Designing an antibody against a Bacillota HTH HARE-type domain

How do you grip a surface that mixes exposed charges with glycines? Charged side chains are comfortable in water and need good partners to repay their burial, while glycine offers only backbone. That is the problem posed by this site on our target, an HTH HARE-type domain-containing protein from Bacillota.

Here is the target: MTQCEAIIEALQALGGEATIKEVDEWLDRNYPNRWKGSGTSLADMVPLERGGNISSSVPQHFRVLERVGPGRYKLTYEL

And here is the starting binder, an antibody Fv: VH: QVQLVQSGAEVKKPGASVKVSCKAFGYTFTGYFMHWVRQAPGQGLEWVGWISPKKGTTNYAQKFQGRVTMTRDTSISTAYMELSRLRSDDTAVYYCAREAVGTGELEIWGQGTMVTVSS VL: DIQMTQSPSSVSASVGDRVTIACRASESIRFYLNWYQQRPGKAPQLLIYAASNLASGVPSRFSGSGSGTDFTLTINSLQPEDFATYYCQQAYDLPLTFGGGTKLEIK

Structure prediction before any mutation:
């Protein structure tokens, strides 16, 4: 289970949109002591065409988020 | 090359309004959130609020609710902050600042606009 | 709201000294803590993001550490250009909040 996979799971459970704080709290409950925080990964999971980080090493298929406010991210539904 | 250029200093009387502009250069204006932060003379930094240039959505600090309006014009890559019903304690330098993606740091700052409110 | 407390409010130091500035959050902000430098008459500039990462172009004499509620900015071997005011800022939750600042003065 990668952090990106866990973040997608968290966002799905949280209704498709959440803050960094809400995602981090969900991950702590469901995957205790696995990650220090999701903020960098959440930012890197935004596609380049939506303002994502050009230097991100996150695979393209995990770039499925939209940043909708400071520290707030939403799953983009391509399915 | 990436920069934010703000409108010039303003002197206002109590009860008036002021509208400060912030023009973006060297990056995609709609790709980053814009914050406004003020600093009263000799004081610290105080967050006023933010705007999404893409969507026009805003969020304001509670103390400014009802007095501040943030807008933008995407055709000229410019953000605006308007503060109404000015008081002497609104005297400050007002900064626009572009948020970096991810951890919320304010990575690019305008030069500041001094707003003086005096009778 | 998450309150940020900086200490000391001012410090007097000489070129070549090592200075440490503290920042405390009223609740855990994990690592979502930024540091800014403001020289007199200038806009703030980002120094450190996410507690410990140097912003582009920032000299390696600056470092940040901490997590949770307690954070530290350290300046090794002060230079004349480092005499400025330093602010911490949390980016964990809205509203964004700043520490009260630490003014670093010569001597």
């Amino acid at each position: 289970m990668t952090q990106c996979e866990a973040i997608i799971e968290a966002l799905q459970a949280l209704g498709g949109e959440a803050t960094i704080k809400e995602v981090d709290e969900w991950l702590d409950r469901n995957y205790p002591n696995r990650w220090k925080g999701s903020g960098t990964s959440l930012a890197d999971m935004v596609p380049l065409e939506r303002g994502g980080n050009i230097s991100s090493s996150v695979p393209q298929h995990f770039r499925v988020l939209e940043r909708v406010g400071p520290g707030r991210y939403k799953l983009t539904y391509e399915l | 090359q990436v920069q934010l250029v703000q409108s010039g200093a303003e002197v206002k009387k109590p009860g008036a309004s002021v509208k400060v502009s912030c023009k973006a250069f060297g990056y995609t204006f709609t790709g980053y959130f814009m914050h406004w932060v003020r600093q009263a003379p000799g004081q610290g930094l105080e967050w006023v609020g933010w705007i999404s240039p893409k969507k026009g959505t805003t969020n304001y600090a509670q103390k400014f609710q009802g007095r501040v309006t943030m807008t933008r014009d995407t055709s000229i890559s410019t953000a605006y902050m308007e503060l109404s019903r000015l008081r002497s304690d609104d005297t400050a330098v007002y900064y626009c600042a572009r948020e970096a993606v991810g951890t919320g740091e304010l990575e690019i700052w305008g030069q500041g606009t001094m707003v003086t409110v005096s009778s | 709201d998450i309150q940020m407390t900086q200490s000391p409010s001012s410090v007097s130091a000489s070129v070549g000294d090592r200075v440490t500035i503290a920042c405390r959050a009223s609740e855990s902000i994990r690592f979502y803590l930024n540091w800014y430098q403001q020289r007199p008459g200038k806009a703030p500039q980002l120094l450190i993001y996410a507690a410990s990462n140097l912003a582009s172009g920032v000299p390696s004499r600056f470092s940040g550490s901490g997590s949770g509620t307690d954070f530290t900015l350290t300046i090794n071997s002060l230079q004349p250009e480092d005499f400025a005011t330093y602010y911490c800022q949390q980016a964990y939750d809205l509203p964004l909040t700043f520490g009260g600042g630490t003014k670093l003065e010569i001597k």

HC and LC mark the binder's heavy and light chains, and numbering is sequential along each chain. All structures and binding effects here are model predictions, so experiments might show something different.

At the outset, the heavy chain meets the target from E66 to P70. The light chain covers the target helix bearing I20, K21, D24 and D28, along with the stretch from K36 to G39. Each mutant is made from, and compared with, the best design so far, which we call the parent.

Is HC T103I an upgrade over the parent for binding?

Result: Yes, it's a predicted upgrade. The threonine, in CDR-H3, has no lasting contact with the target, whereas isoleucine rests against target G39 and T40. Glycine leaves the helix backbone exposed, and a larger, nonpolar side chain probably covers it better. This mutant becomes the parent.

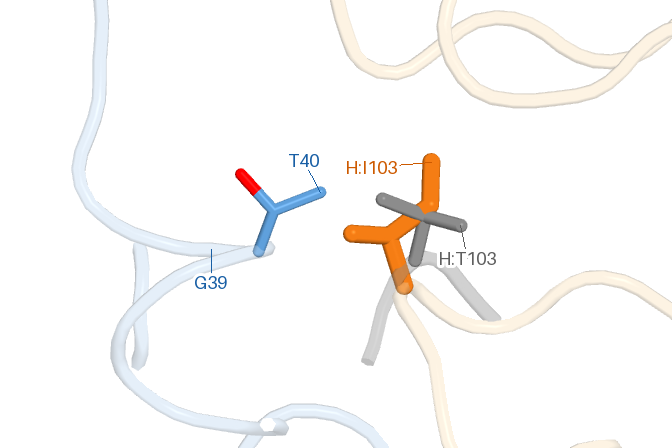
HC T103I beside target G39 and T40, with the old side chain in gray, the new one in orange and target residues in blue. Throughout, dashed lines are the polar contacts of just the one model drawn; the discussion ignores those that don't recur across predictions.

Is it correct to say that LC Y92W outperforms the parent in binding the target?

Result: Incorrect; it is predicted to underperform. This CDR-L3 tyrosine leans on target K21, and tryptophan reaches D24 as well. Elsewhere, HC V101 picks up target V46 and R67, and HC I103 picks up I20. But LC E27 loses its salt bridge to target K21, and LC R30 loses its packing against target D24 and its hydrogen bond to the K36 backbone. The bigger ring seems to cost its neighbours more than it brings, and we keep tyrosine.

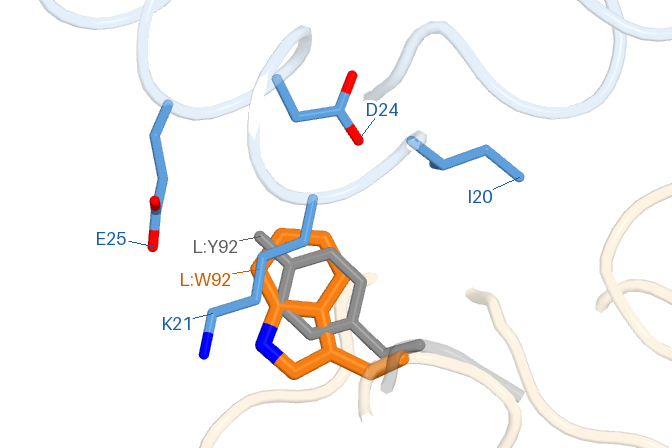
LC Y92W with target I20, K21, D24 and E25.

Claim: LC Y92F is a better binder than the parent. Agree or disagree?

Result: Disagree; it is predicted to bind far worse. Only the hydroxyl is removed from the ring beside target K21, yet the antibody can no longer be placed reliably on the target. Both replacements lack that hydroxyl, so it may matter, but the parent's contacts don't show why.

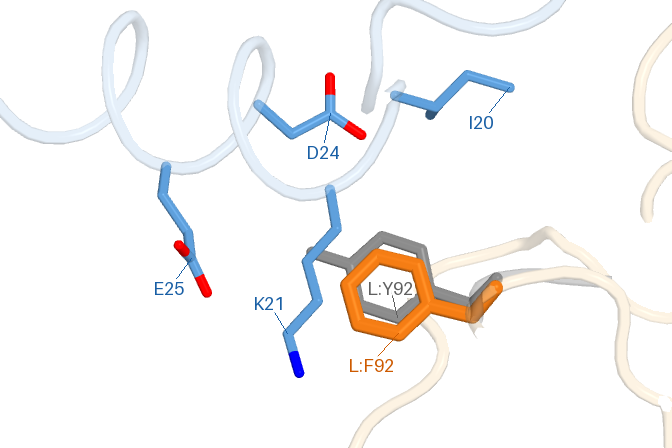
LC Y92F with target I20, K21, D24 and E25.

Would HC E99F hurt the binder's grip on the target?

Result: Yes, it is expected to weaken binding greatly. In the parent, this CDR-H3 glutamate touches target P70, and in the starting design it also forms a salt bridge with R67. With phenylalanine, no convincing complex emerges. Aromatic rings often suit proline, but here one probably adds awkward bulk while removing a charge that complements the arginine.

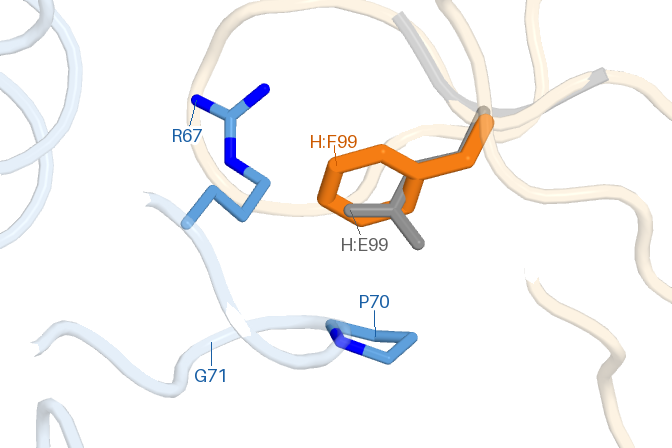
HC E99F with target R67, P70 and G71.

What's LC F31L likely to do to binding?

Result: Likely diminish it sharply, the model says. The CDR-L1 phenylalanine lies against target K36 and G37, and with leucine the binding arrangement becomes uncertain. A flat ring may cover a lysine's carbon chain and a glycine's backbone in a way that a branched side chain cannot.

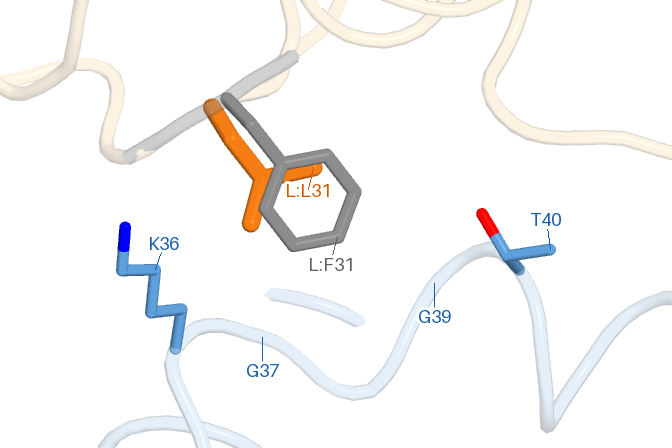
LC F31L with target K36, G37, G39 and T40.

At the same position, is LC F31W an upgrade over the parent?

Result: No, it's a large predicted downgrade. The fit against target K36 and G37 gives way to a complex too uncertain to interpret. Being aromatic is evidently not enough, and the fused rings of tryptophan may be too broad for this spot. Phenylalanine stays.

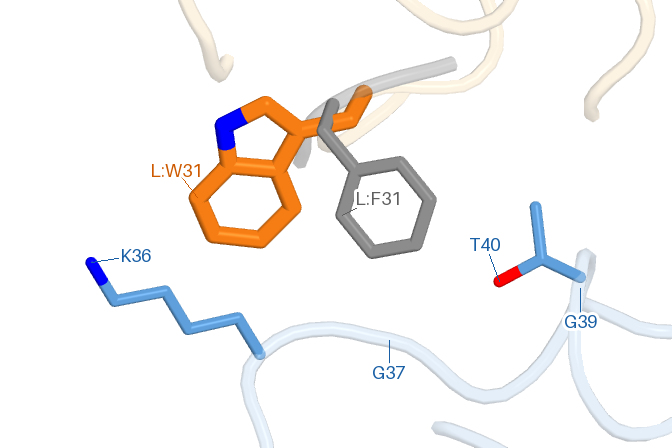
LC F31W with target K36, G37, G39 and T40.

Is it correct to say that HC F33Y outperforms the parent?

Result: Incorrect; its computed binding falls far short. This CDR-H1 ring spreads across target R67, V68, G69 and P70, while the tyrosine mutant finds no dependable placement. A hydroxyl in a snug interface needs room and a hydrogen-bond partner, and it may lack either here.

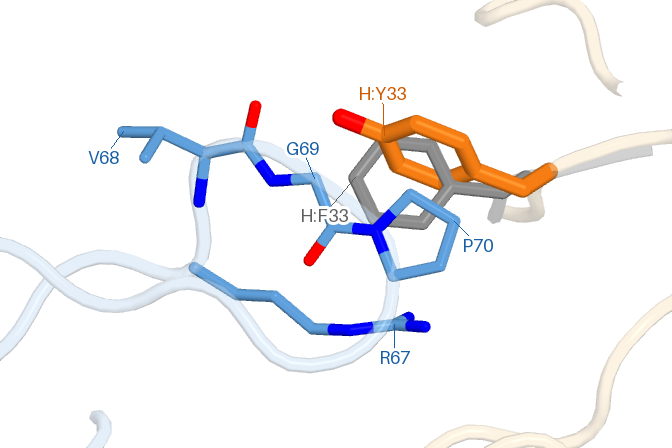
HC F33Y with target R67, V68, G69 and P70.

Claim: HC W50L binds better than the parent. Agree or disagree?

Result: Disagree; modelled binding is much worse. The CDR-H2 tryptophan covers target G69 and P70, and with leucine it is unclear how the antibody would sit. Proline stacks well on a broad aromatic face, which leucine probably cannot imitate.

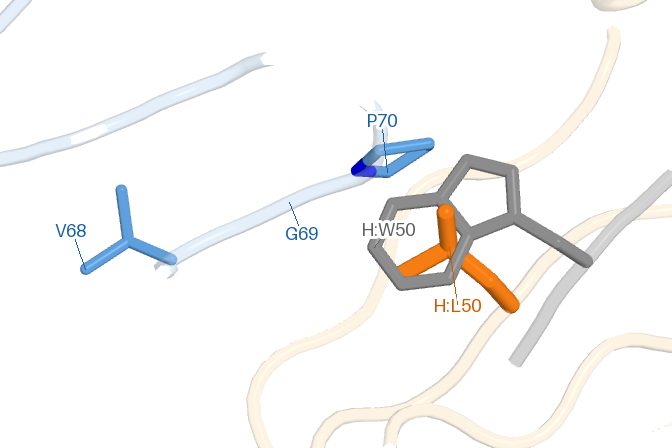
HC W50L with target V68, G69 and P70.

Would LC R30Q hurt the binder's grip?

Result: Yes, the predicted grip is far weaker. The CDR-L1 arginine lies along target D24, forms salt bridges with D24 and D28, and hydrogen-bonds to the K36 backbone. The glutamine mutant yields no trustworthy complex. Glutamine can donate hydrogen bonds, but it is shorter and neutral, so it presumably serves this acidic patch poorly.

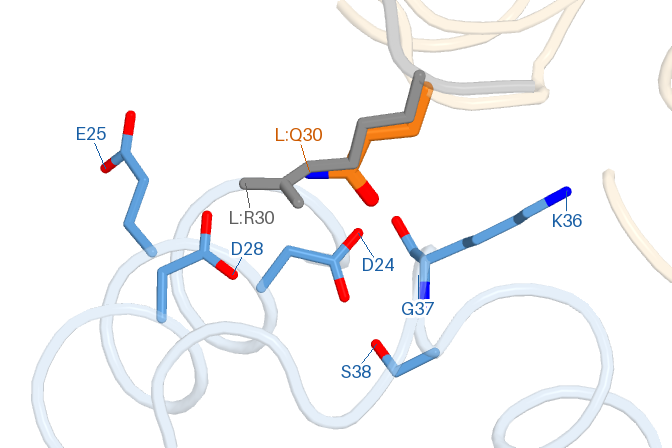
LC R30Q, laid onto the parent's pose, with target D24, E25, D28, K36, G37 and S38.

What's HC K55A likely to do to binding?

Result: Likely diminish it, by the prediction. This CDR-H2 lysine only grazes target E66 and V68 in the parent, and alanine makes no consistent contact. So why should it matter? The lysine forms a salt bridge with E66 in the starting design, which suggests that its charge helps even when the pairing is loose. We keep it.

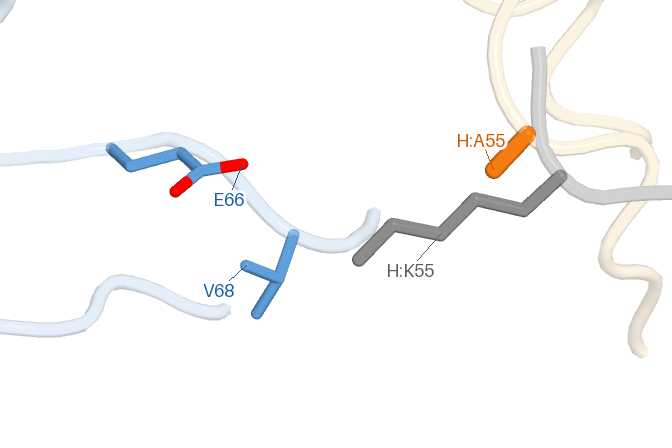
HC K55A with target E66 and V68.

Is LC F31Y an upgrade over the parent for binding?

Result: No, it's predicted to be a sideways move. Tyrosine keeps phenylalanine's contacts with target K36 and G37, reaches T40, and hydrogen-bonds to the backbone of G37, G39 and T40. HC V101 also gains contact with target V46. Perhaps the new bonds merely repay the cost of stripping water from the polar groups. Set beside leucine and tryptophan, this suggests that a single flat ring is what counts. The parent keeps phenylalanine.

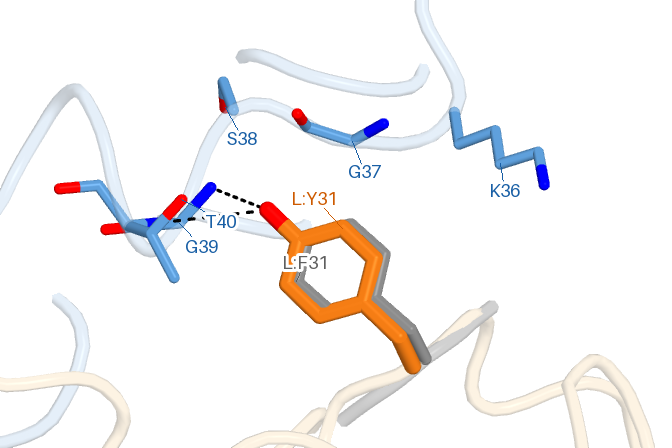
LC F31Y with target K36, G37, S38, G39 and T40.

Is it correct to say that HC L106G outperforms the parent?

Result: Incorrect; it is predicted to underperform badly. This CDR-H3 leucine has no regular contact with the target, yet without it the model cannot settle on a complex. Interface contacts don't explain that. Leucine may brace the loop from within the antibody, where glycine would leave a gap and a looser backbone.

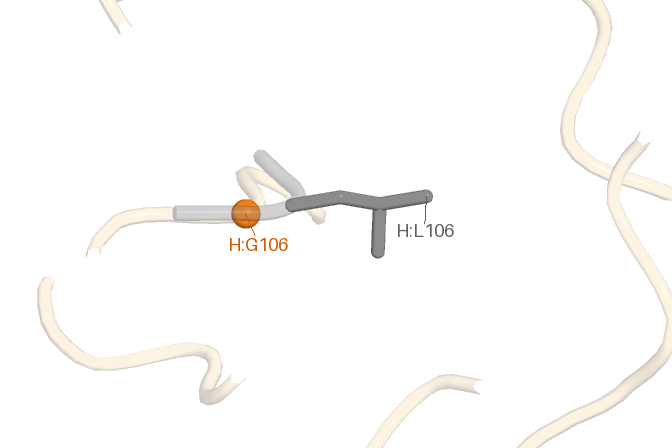
HC L106G, with no target residue near enough to draw.

Claim: LC Y32T is a better binder than the parent. Agree or disagree?

Result: Disagree; it is expected to bind far worse. This CDR-L1 tyrosine nestles against target I20 and G39 while hydrogen-bonding to D24 and the backbone of S38 and G39. Threonine leaves the docking unresolved. It has a hydroxyl too, but probably lacks the reach and flat surface to do these jobs.

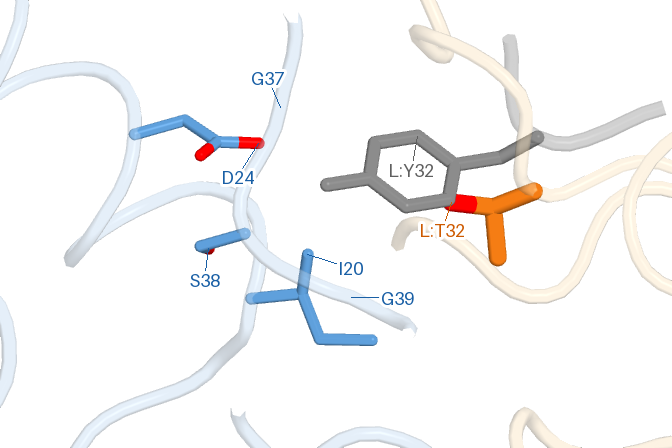
LC Y32T with target I20, D24, G37, S38 and G39.

Would HC V101K hurt the binder's grip on the target?

Result: No, it is predicted to improve it. The CDR-H3 valine touches target G51 and G52. Lysine stays against G51 and hydrogen-bonds to its backbone, while the backbones of HC A100 and G102 gain hydrogen bonds to target R67. A glycine-rich loop exposes carbonyls that suit a long, flexible donor, though the benefit may also come from how CDR-H3 settles against R67. The new parent is HC V101K/T103I.

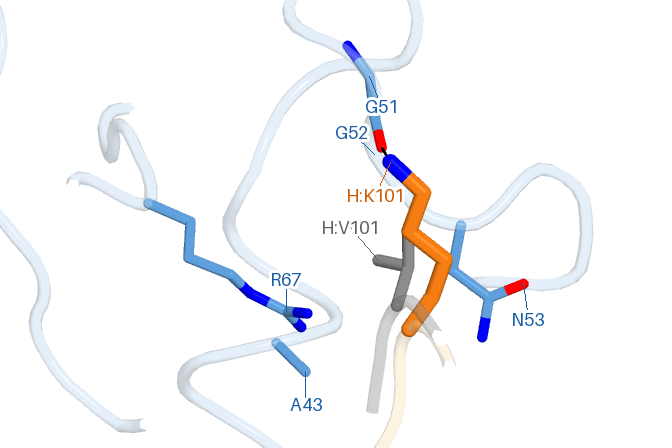
HC V101K with target A43, G51, G52, N53 and R67.

What's LC Y32R likely to do to binding?

Result: Likely diminish it greatly, according to the model. Arginine could in principle pair with target D24, yet no credible complex appears. As with threonine, we give up the ring that meets target I20 and G39 and holds a hydroxyl near polar partners. That rigid shape seems to matter more than a complementary charge.

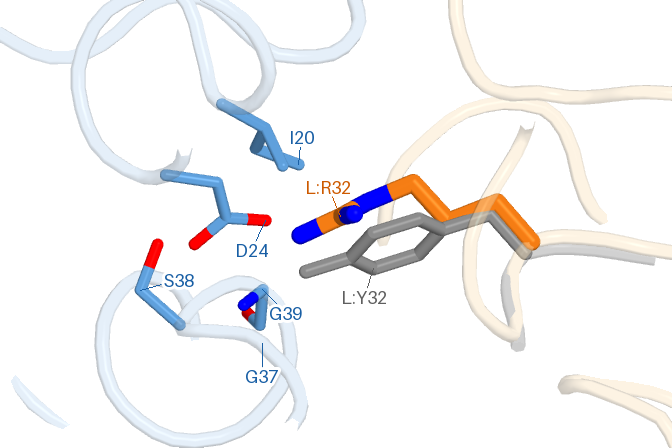
LC Y32R, laid onto the parent's pose, with target I20, D24, G37, S38 and G39.

Is HC G104I an upgrade over the parent for binding?

Result: Yes, it's an upgrade in predicted binding. The CDR-H3 glycine makes no persistent contact, whereas isoleucine reaches target P70 and G71. The backbone hydrogen bond from HC A100 to target R67 is lost, but nonpolar cover for the proline, perhaps with a stiffer loop, appears to outweigh that. We carry this edit forward.

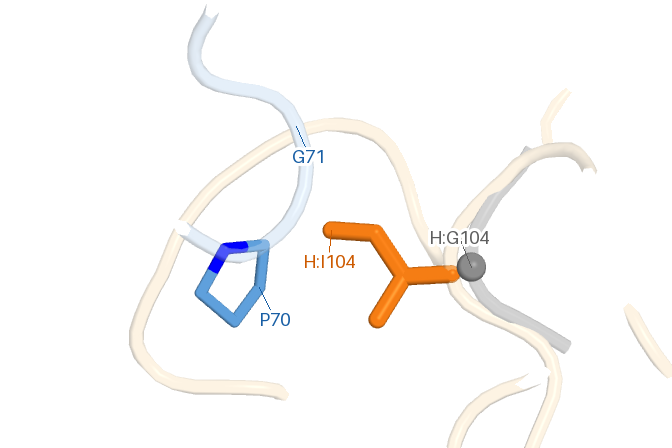
HC G104I with target P70 and G71.

Is it correct to say that LC R30S outperforms the parent?

Result: Incorrect; its predicted binding is weaker. Serine keeps the hydrogen bond to the target K36 backbone but loses arginine's packing against D24 and its salt bridges with D24 and D28. Both neutral replacements do worse, which points to arginine's charge and reach, although the contacts don't explain why glutamine's drop is the steeper.

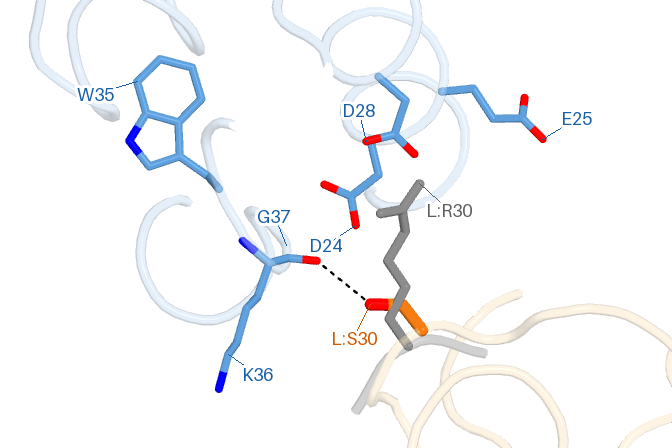
LC R30S with target D24, E25, D28, W35, K36 and G37.

The best design overall is HC V101K/T103I/G104I with the light chain unchanged. It is predicted to bind far better than the start, and its interface is modelled with confidence.

Its sequence is: VH: QVQLVQSGAEVKKPGASVKVSCKAFGYTFTGYFMHWVRQAPGQGLEWVGWISPKKGTTNYAQKFQGRVTMTRDTSISTAYMELSRLRSDDTAVYYCAREAKGIIELEIWGQGTMVTVSS VL: DIQMTQSPSSVSASVGDRVTIACRASESIRFYLNWYQQRPGKAPQLLIYAASNLASGVPSRFSGSGSGTDFTLTINSLQPEDFATYYCQQAYDLPLTFGGGTKLEIK

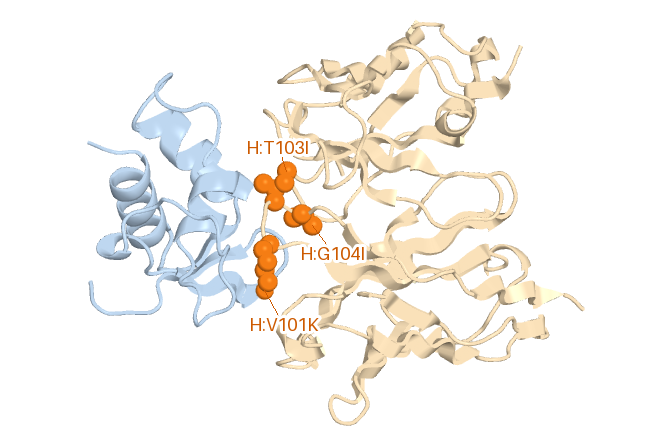
The final complex, with the target in pale blue, the binder in pale orange and the side chains of HC V101K/T103I/G104I as orange spheres.

So what does this target want from a binder? The predictions favor well-fitted rings over its glycine and proline surfaces: HC F33 and W50, accompanied by H35, around target G69 and P70, and phenylalanine or tyrosine at LC 31 against target K36 and G37. They favor tyrosine at LC 32, where packing and hydrogen bonding combine, and at LC 92 beside target I20 and K21.

They also favor matching its charges, with LC R30 facing target D24 and D28, HC K55 facing E66, and HC E99 facing R67. LC E27 and D93 pair with target K21, though no edit tests them. The predicted gains come from CDR-H3 positions that initially make little or no contact: lysine at HC 101 for the backbone of target G51, and isoleucines at HC 103 and 104 for target G39 and for P70 and G71, respectively.

Finally, the predictions argue against resizing the interface rings, neutralizing the paired charges, adding a hydroxyl at HC 33 or removing the one at LC 92. They also warn against cutting HC L106 down to glycine, since a residue can matter without touching the target.